# Fitting an antibody to a MazF-family protein

The site considered here, on a bacterial protein annotated as transcriptional modulator of MazE/toxin MazF, mixes acidic and basic side chains with nonpolar patches and exposed backbone. A binder must cover the nonpolar surface while offering partners to the polar groups that it shields from water.

Target sequence: MKRGDVVLAFYPFSSGIGGSRRPALVVQSDFYNDKLANVVIAQITTTAKNAHDRANIPISIGTPLGRQSGLLHDSVVSCINLATIHGGRIDRIIGCLSPDLMKSVDAGLRIALSL

Starting antibody Fv: VH: QVQLQESGPGLVKPSETLSLTCTVSGGSISNYKYYWGWIRQPPGKGLEWIGSINSNLSPFYNPSLKSRVTISVDTSKNQFSLKMNSMTAADTAVYYCARSGVLRLRANPRRTVRVFDYWGQGTLVTVSS VL: QSALTQPPSVSGAPGQRVAISCTGSSAVINGNSPVHWYQQLPRTAPKLLIYGGSDRASGVPDRFSGSQSGTSASLVITGLQPEDEADYFCQSTYLYGSYQVFGTGTKVTVL

Predicted starting complex, target first:
């Protein structure tokens, strides 16, 4: 599992109603991915509500690079919605973001965390 | 080498509860990379997934069976279990336990899939008065 | 009534080619829900044969091959041998869910 992987996981941003897996982005560094059972993820949603926020990174599946994510719908990485989850909550890796999309995610994370 | 073995009664009366246990050897049930599943097969028929559990999560169930199925883990015994309430003749089947492991795809090694890579030998459960 | 449909049986003589289809909706066969195949020899547990649409599991002879396009998958056995007589099941995961779906199963008979 690497930084930039798109995973299907159980994580706390859903209403707490159990059962369903959702896409998430691995944002934890690979140094810690190799060492820890826990992983830091960013929420991925399909809602456009916060699409104008610079901490929200759109992913379009209309392009080959966007389809590399494994997402089935146009989506948004929400850099303000971060969680640490146990690796056992990760079902599988469905794809990854391109280096260019990850540069955008990096910028969104800096804004979200004032770094 | 991981091995799985089902144990439990081979005969259950109608309306009673089936209780099966799967003992895992050659590996740890608390390894969070794996899911542990129950799959059944009525005689001469196909495979039906009942549910799966990871030691760190609540179990996942087949929606058609969810109301009468409980899967649990006992990490101290390296076992996981199936309970199925309100058994009927239609529940007569061979019951398998299996491990769900992760494999990388050759064409895209960043992607993974889950497969049932190790199976128990199966145990026949007959529902009869 | 499974969400993955297979023919009930196929047959072939030794050395021939047989193909087994597996069809479903886009909810069960798609890029994130690729099809896996299991072989079940008589009176034994199933064994993983093909995963991810086309990847052979360890120790599986190359006469077994898998492919997937759209909402269909196929298992092909070339050079059919008597020991290939078995039941074959496709399997996938329902889209974004945890629900595991097995196909209806196909009996391969070697004539």
């Amino acid at each position: 599992m690497k930084r930039g992987d798109v995973v299907l996981a159980f994580y706390p941003f859903s209403s707490g109603i159990g059962g369903s897996r959702r896409p998430a982005l691995v944002v934890q560094s690979d140094f810690y991915n190799d060492k820890l059972a826990n992983v830091v993820i960013a929420q991925i949603t399909t809602t456009a509500k916060n699409a104008h926020d610079r901490a929200n990174i759109p992913i379009s599946i209309g392009t080959p690079l966007g389809r590399q994510s494994g997402l089935l719908h146009d989506s948004v990485v929400s850099c303000i919605n971060l969680a640490t989850i146990h690796g056992g909550r990760i079902d599988r890796i469905i794809g990854c973001l391109s280096p260019d999309l990850m540069k955008s995610v990096d910028a969104g994370l800096r804004i979200a965390l004032s770094l | 080498q991981v091995q799985l073995q089902e144990s439990g009664p081979g005969l259950v009366k109608p309306s009673e509860t089936l209780s099966l246990t799967c003992t895992v050897s050659g590996g740890s049930i608390s390894n969070y990379k794996y899911y542990w599943g129950w799959i059944r097969q009525p005689p001469g028929k196909g495979l039906e997934w009942i549910g799966s559990i990871n030691s760190n999560l609540s179990p996942f169930y087949n929606p058609s069976l969810k109301s009468r199925v409980t899967i649990s883990v006992d990490t101290s015994k390296n076992q996981f279990s199936l309970k199925m309430n309100s058994m009927t003749a239609a529940d007569t089947a061979v019951y398998y336990c299996a491990r769900s492991g992760v494999l990388r795809l050759r064409a895209n090694p960043r992607r993974t899939v889950r497969v049932f890579d190790y199976w128990g030998q199966g145990t026949l459960v007959t529902v009869s008065s | 009534q499974s969400a993955l449909t297979q023919p009930p049986s196929v047959s072939g003589a030794p050395g021939q080619r047989v193909a087994i289809s597996c069809t479903g909706s886009s909810a069960v066969i798609n890029g994130n829900s690729p099809v896996h195949w299991y072989q079940q020899l008589p009176r034994t547990a199933p064994k993983l044969l093909i995963y991810g649409g086309s990847d052979r599991a360890s120790g599986v002879p190359d006469r077994f091959s898998g492919s997937q396009s759209g909402t269909s998958a196929s298992l092909v056995i070339t050079g059919l041998q008597p020991e290939d007589e078995a039941d074959y099941f496709c399997q996938s995961t329902y889209l974004y869910g945890s629900y595991q779906v097995f196909g209806t199963g196909t009996k391969v008979t070697v004539l």

Residues are numbered sequentially along each chain, not by an antibody convention. All structures and binding effects described here come from computation rather than experiment. Each trial mutates the best design so far, called the template.

## 1. Heavy-chain Y35F, R111P, T112Y and R114I

With heavy-chain Y35F, R111P, T112Y and R114I, the design is far inferior by the score and is discarded. It has no reliable modelled pose, so only the old contacts offer clues. In the template's CDR-H3, heavy-chain R111 hydrogen-bonds to the backbone of target I94, heavy-chain T112 pairs with the backbone of target I93, and heavy-chain R114 forms a salt bridge with target D91. Isoleucine cannot keep that bridge, and proline may distort the loop. Heavy-chain Y35 only grazes the target, but no single mutation can be blamed or cleared.

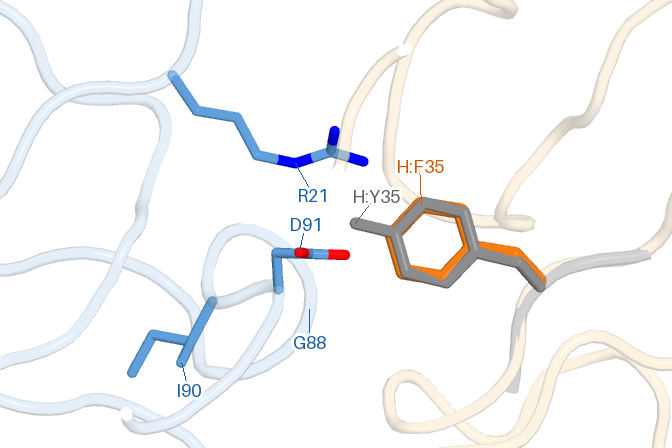
Heavy-chain Y35F is laid onto the template's pose, with the old side chain gray, the new one orange, and target R21, G88, I90 and D91 blue. Each close-up shows one of several predicted models, with close polar atoms joined by dashes; only those that persist from model to model count as bonds in the text.

## 2. Heavy-chain Y35R and light-chain L95G

Pairing heavy-chain Y35R with light-chain L95G leaves the score about level, and the template stands. The new arginine forms a salt bridge with target D91 but also approaches the positive target R21. Meanwhile, the glycine gives up leucine's packing against target L72. Gains and losses may simply cancel.

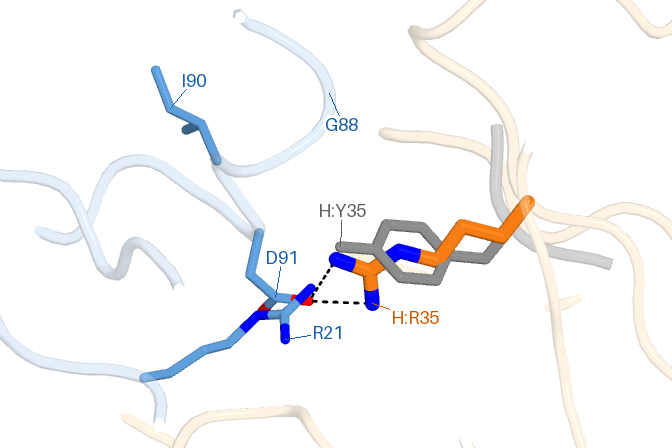
Heavy-chain Y35R is shown with target R21, G88, I90 and D91.

## 3. Heavy-chain T112D and light-chain N32V, T93G and G97S

Heavy-chain T112D with light-chain N32V, T93G and G97S scores much like the template and is not adopted. The aspartate preserves the hydrogen bonds to the backbone of target I93. The valine trades asparagine's hydrogen bonds for packing against target G70 and L72, while staying against target I94. The serine's backbone bonds to target R21, and the glycine loses only a marginal contact with target R92. The contacts are rearranged without evident net benefit.

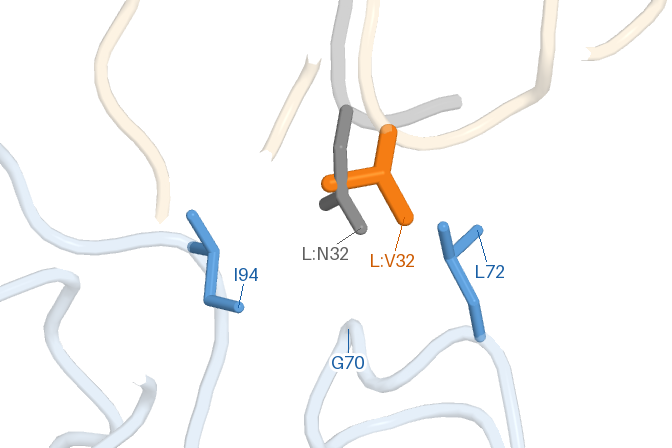
Light-chain N32V appears beside target G70, L72 and I94.

## 4. Light-chain S98E

On its own, light-chain S98E is inferior by the score, so serine stays. The serine scarcely reaches target R21, whereas glutamate forms a salt bridge with it. Elsewhere, heavy-chain Y32 loses contact with target A37. The new ion pair may not repay that loss and the cost of stripping water from a carboxylate, although the contacts do not settle the cause.

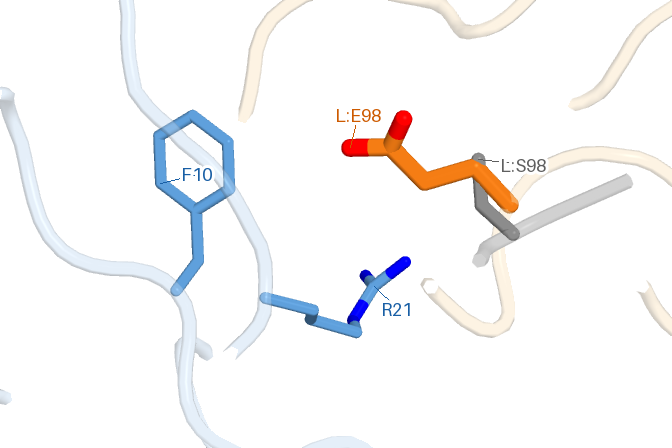
Light-chain S98E is drawn with target F10 and R21.

## 5. Heavy-chain L57Y, F60L, R110K and R111N

The combination of heavy-chain L57Y, F60L, R110K and R111N proves far inferior by the score, and the template is kept. The variant cannot be placed on the target with confidence. In the template, heavy-chain L57 and F60 rest against target R89 and R21, respectively, while heavy-chain R110 pairs with target D5 and heavy-chain R111 lies against target I94. Disturbing CDR-H2 and CDR-H3 together may remove too much support at once.

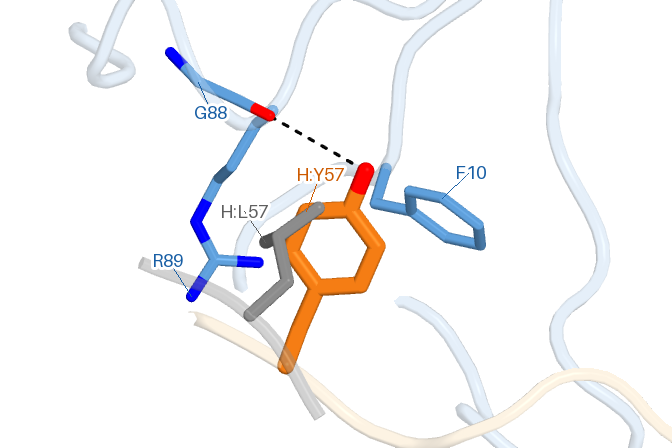
Heavy-chain L57Y is shown with target F10, G88 and R89.

## 6. Heavy-chain Y32S

Heavy-chain Y32S gives a design that is inferior by the score and is set aside. This CDR-H1 tyrosine covers target A37, H86, G87 and G88, where the glycines let a flat ring approach the backbone. Serine merely brushes target H86 and G88, and light-chain L95 also loses its packing against target L72. The small side chain probably leaves too much of the patch uncovered.

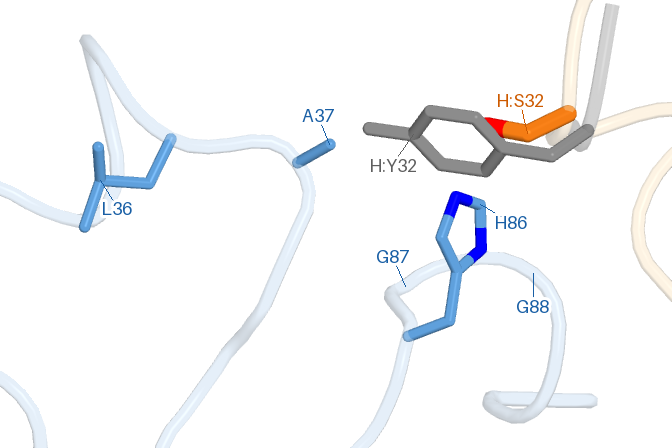
Heavy-chain Y32S appears with target L36, A37, H86, G87 and G88.

## 7. Heavy-chain V113K

The single mutation heavy-chain V113K is far inferior by the score, and valine is retained. The valine makes only glancing contact with target R92, and the variant yields no dependable pose. Lysine might be repelled by that arginine, or it might unsettle CDR-H3 between two residues that hydrogen-bond to the target. A position can evidently matter while making little direct contact.

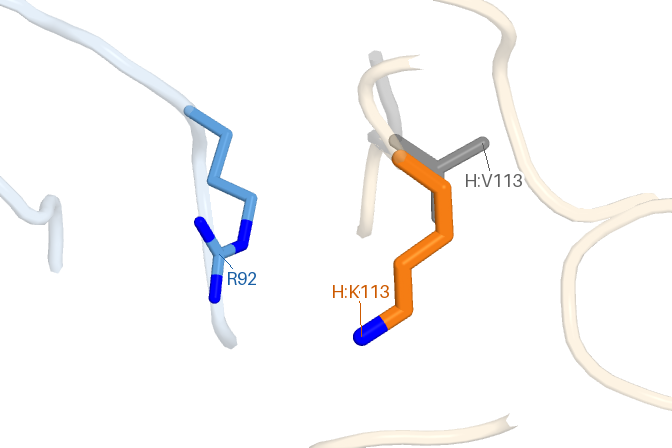
Heavy-chain V113K is drawn beside target R92.

## 8. Heavy-chain T112L

By the score, heavy-chain T112L is roughly equivalent to the template, which remains in place. Leucine keeps the backbone pairing with target I93 and replaces threonine's side-chain hydrogen bond with packing. Hydrogen bonds to target I90 and R92 appear elsewhere, while heavy-chain Y32 slips off target G88. Together with the aspartate in trial 3, this suggests that the position works mainly through its backbone.

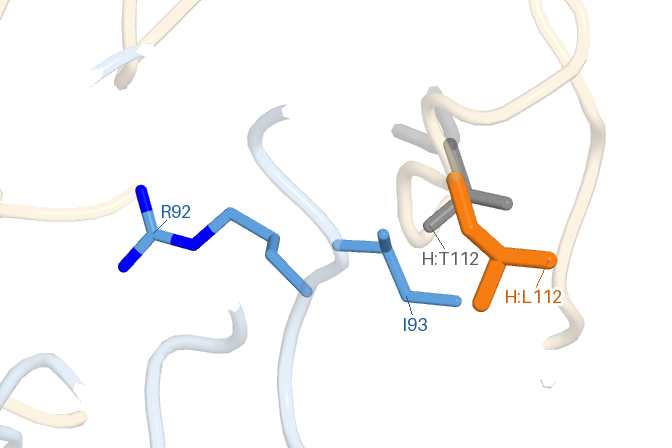
Heavy-chain T112L is shown with target R92 and I93.

## 9. Light-chain G31K and N32V

Together, light-chain G31K and N32V are superior by the score, and both enter the template. Where glycine has no lasting contact, lysine packs against target L72, as its long hydrocarbon stem allows. The valine loses asparagine's hydrogen bond to target G70 but adds packing against target L72, retaining contact with target I94 and a backbone hydrogen bond to target R92. Fuller coverage of this nonpolar patch by CDR-L1 is a plausible explanation, though neither mutation is tested alone.

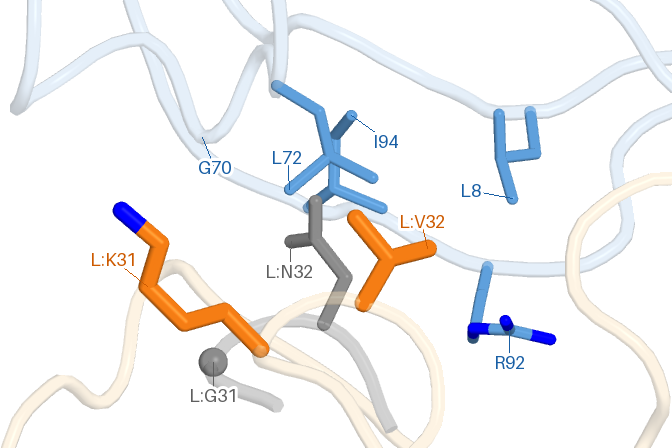
Light-chain G31K and N32V appear with target L8, G70, L72, R92 and I94.

## 10. Heavy-chain Y32L and light-chain G97Q

Adding heavy-chain Y32L and light-chain G97Q makes the design inferior by the score, so neither is kept. Leucine still meets target A37 and H86 but no longer covers target G87 and G88. The glutamine loses glycine's backbone hydrogen bond to target R21, although light-chain S98 now engages that arginine. Heavy-chain F60 also leaves target F10. As in trial 6, losing the tyrosine ring may be costly, but here the second mutation clouds the inference.

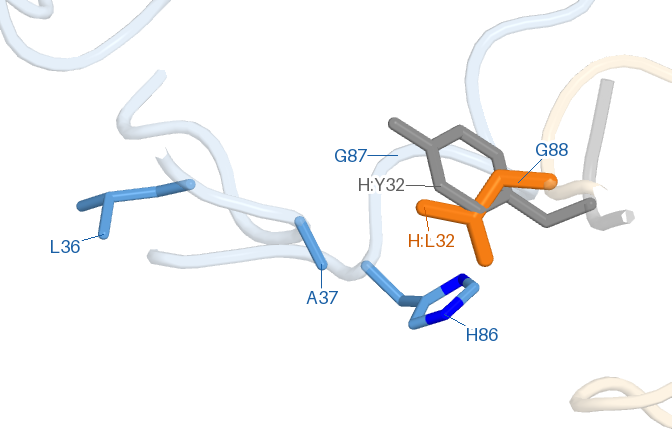
Heavy-chain Y32L is drawn with target L36, A37, H86, G87 and G88.

## 11. Heavy-chain R110F and light-chain Y96D

The variant bearing heavy-chain R110F and light-chain Y96D is inferior by the score and is dropped. Phenylalanine preserves packing against target C96 but cannot replace arginine's salt bridge with target D5. In CDR-L3, tyrosine's backbone pairing with target R21 gives way to faint contacts between aspartate and target G19, S20 and R21. Either polar loss, or both, could account for the decline.

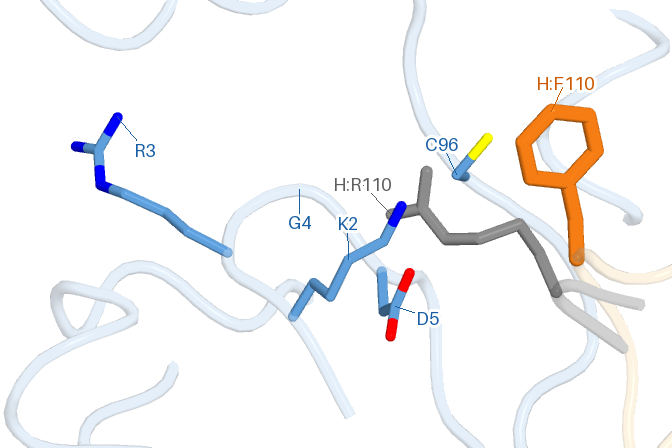
Heavy-chain R110F is shown with target K2, R3, G4, D5 and C96.

## 12. Light-chain T93D

Light-chain T93D alone is superior by the score and is carried forward. Threonine only skims target R21, whereas aspartate forms a salt bridge with target R92. That attraction apparently outweighs the nearby negative charge of target D91. Other adjustments may help: heavy-chain S58 hydrogen-bonds to the backbone of target G16, and light-chain N30 settles against target L72. The contrast with trial 4 suggests that a salt bridge's value depends on its surroundings.

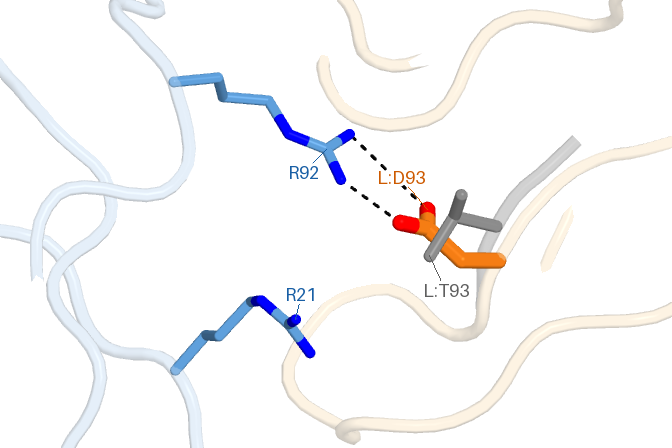
Light-chain T93D appears with target R21 and R92.

## 13. Heavy-chain Y32W and T112L, light-chain K31G and S98T

Heavy-chain Y32W and T112L, combined with light-chain K31G and S98T, are far inferior by the score, leaving the template unchanged. No trustworthy pose emerges. Reverting the lysine removes a side chain that packs against target G70 and L72, and tryptophan may fit poorly on the patch around target H86. The new threonine could disturb serine's hydrogen bond to the backbone of target G19. The leucine is tolerated in trial 8, making it a less likely cause, but the effects cannot be separated.

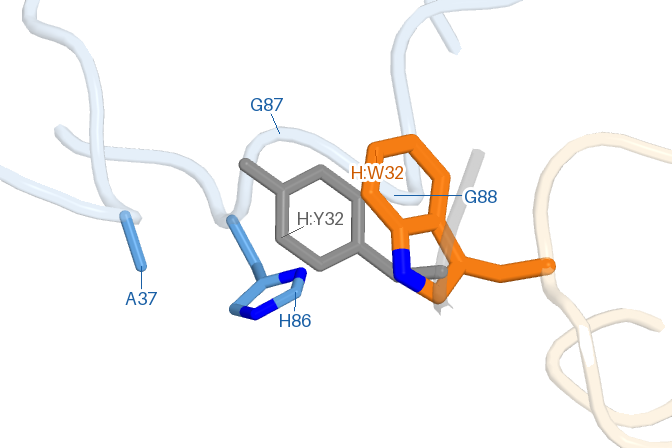
Heavy-chain Y32W is drawn with target A37, H86, G87 and G88.

## 14. Heavy-chain F60L

The score is essentially unmoved by heavy-chain F60L, and the template keeps phenylalanine. Both side chains pack against target F10, so an aromatic ring seems unnecessary here. Light-chain S98 gains contact with target F10, while heavy-chain S58 loses its bond to target G16 and light-chain V32 parts from target L8.

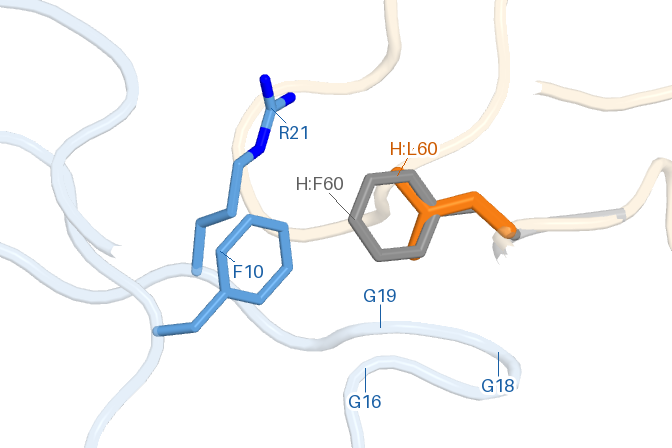
Heavy-chain F60L is shown with target F10, G16, G18, G19 and R21.

## 15. Heavy-chain S55A and F60L, light-chain L95T and S98G

With heavy-chain S55A and F60L and light-chain L95T and S98G, the design is superior by the score and becomes the template. Light-chain T95 exchanges leucine's packing against target L72 for a backbone hydrogen bond to target R21, and light-chain K31 gains a bond to the backbone of target L71. The glycine loses serine's bond to target G19, the new leucine hardly meets target F10, and heavy-chain position 55 has no persistent contact before or after. Heavy-chain S58 and R111 also lose hydrogen bonds, and light-chain V32 leaves target L8.

CDR-L3 may sit more comfortably along the target, but these mixed changes do not clearly explain the gain. Since heavy-chain F60L alone is neutral, at least one of its companions seems necessary.

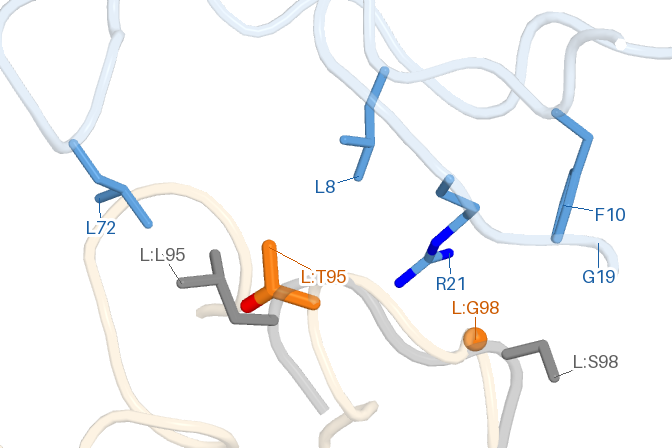
Light-chain L95T and S98G appear with target L8, F10, G19, R21 and L72.

## What this target asks of a binder

The design from trial 15 is the best overall, far superior to the start by the score, and its interface is predicted with confidence. It carries heavy-chain S55A and F60L with light-chain G31K, N32V, T93D, L95T and S98G.

Final sequence: VH: QVQLQESGPGLVKPSETLSLTCTVSGGSISNYKYYWGWIRQPPGKGLEWIGSINANLSPLYNPSLKSRVTISVDTSKNQFSLKMNSMTAADTAVYYCARSGVLRLRANPRRTVRVFDYWGQGTLVTVSS VL: QSALTQPPSVSGAPGQRVAISCTGSSAVINKVSPVHWYQQLPRTAPKLLIYGGSDRASGVPDRFSGSQSGTSASLVITGLQPEDEADYFCQSDYTYGGYQVFGTGTKVTVL

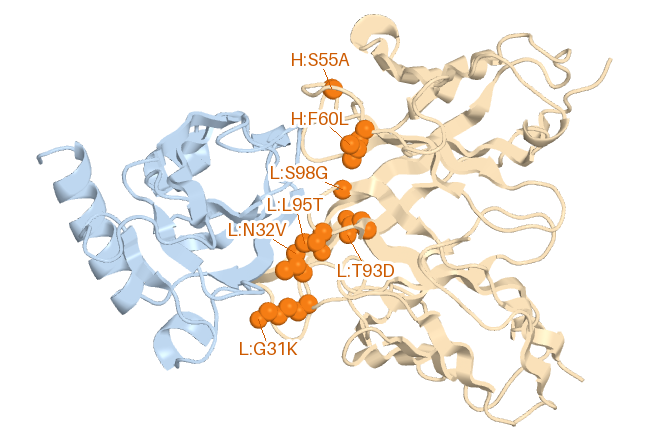
The final complex shows the target in pale blue and the antibody in pale orange, with side chains that differ from the start as orange spheres.

In the heavy chain, the predictions favor preserving the original anchors. Heavy-chain Y32 supplies a flat ring over target A37 and H86 to G88, and heavy-chain R110 and R114 supply positive partners for target D5 and D91. Heavy-chain position 112 pairs with the backbone of target I93 and accepts several side chains, while heavy-chain position 60 takes either phenylalanine or leucine.

In the light chain, they favor hydrocarbon surface against target L72 and I94, provided jointly by light-chain K31 and V32, and a short acidic side chain at light-chain position 93, which ultimately bridges target R21 and R92. Light-chain residues 94 to 96 hold target R21 through their backbones.

The predictions disfavor shrinking heavy-chain Y32, replacing heavy-chain V113 with lysine, placing glutamate at light-chain position 98, and altering several CDR-H3 contacts at once. An added charge appears most useful where it finds a partner without displacing existing packing.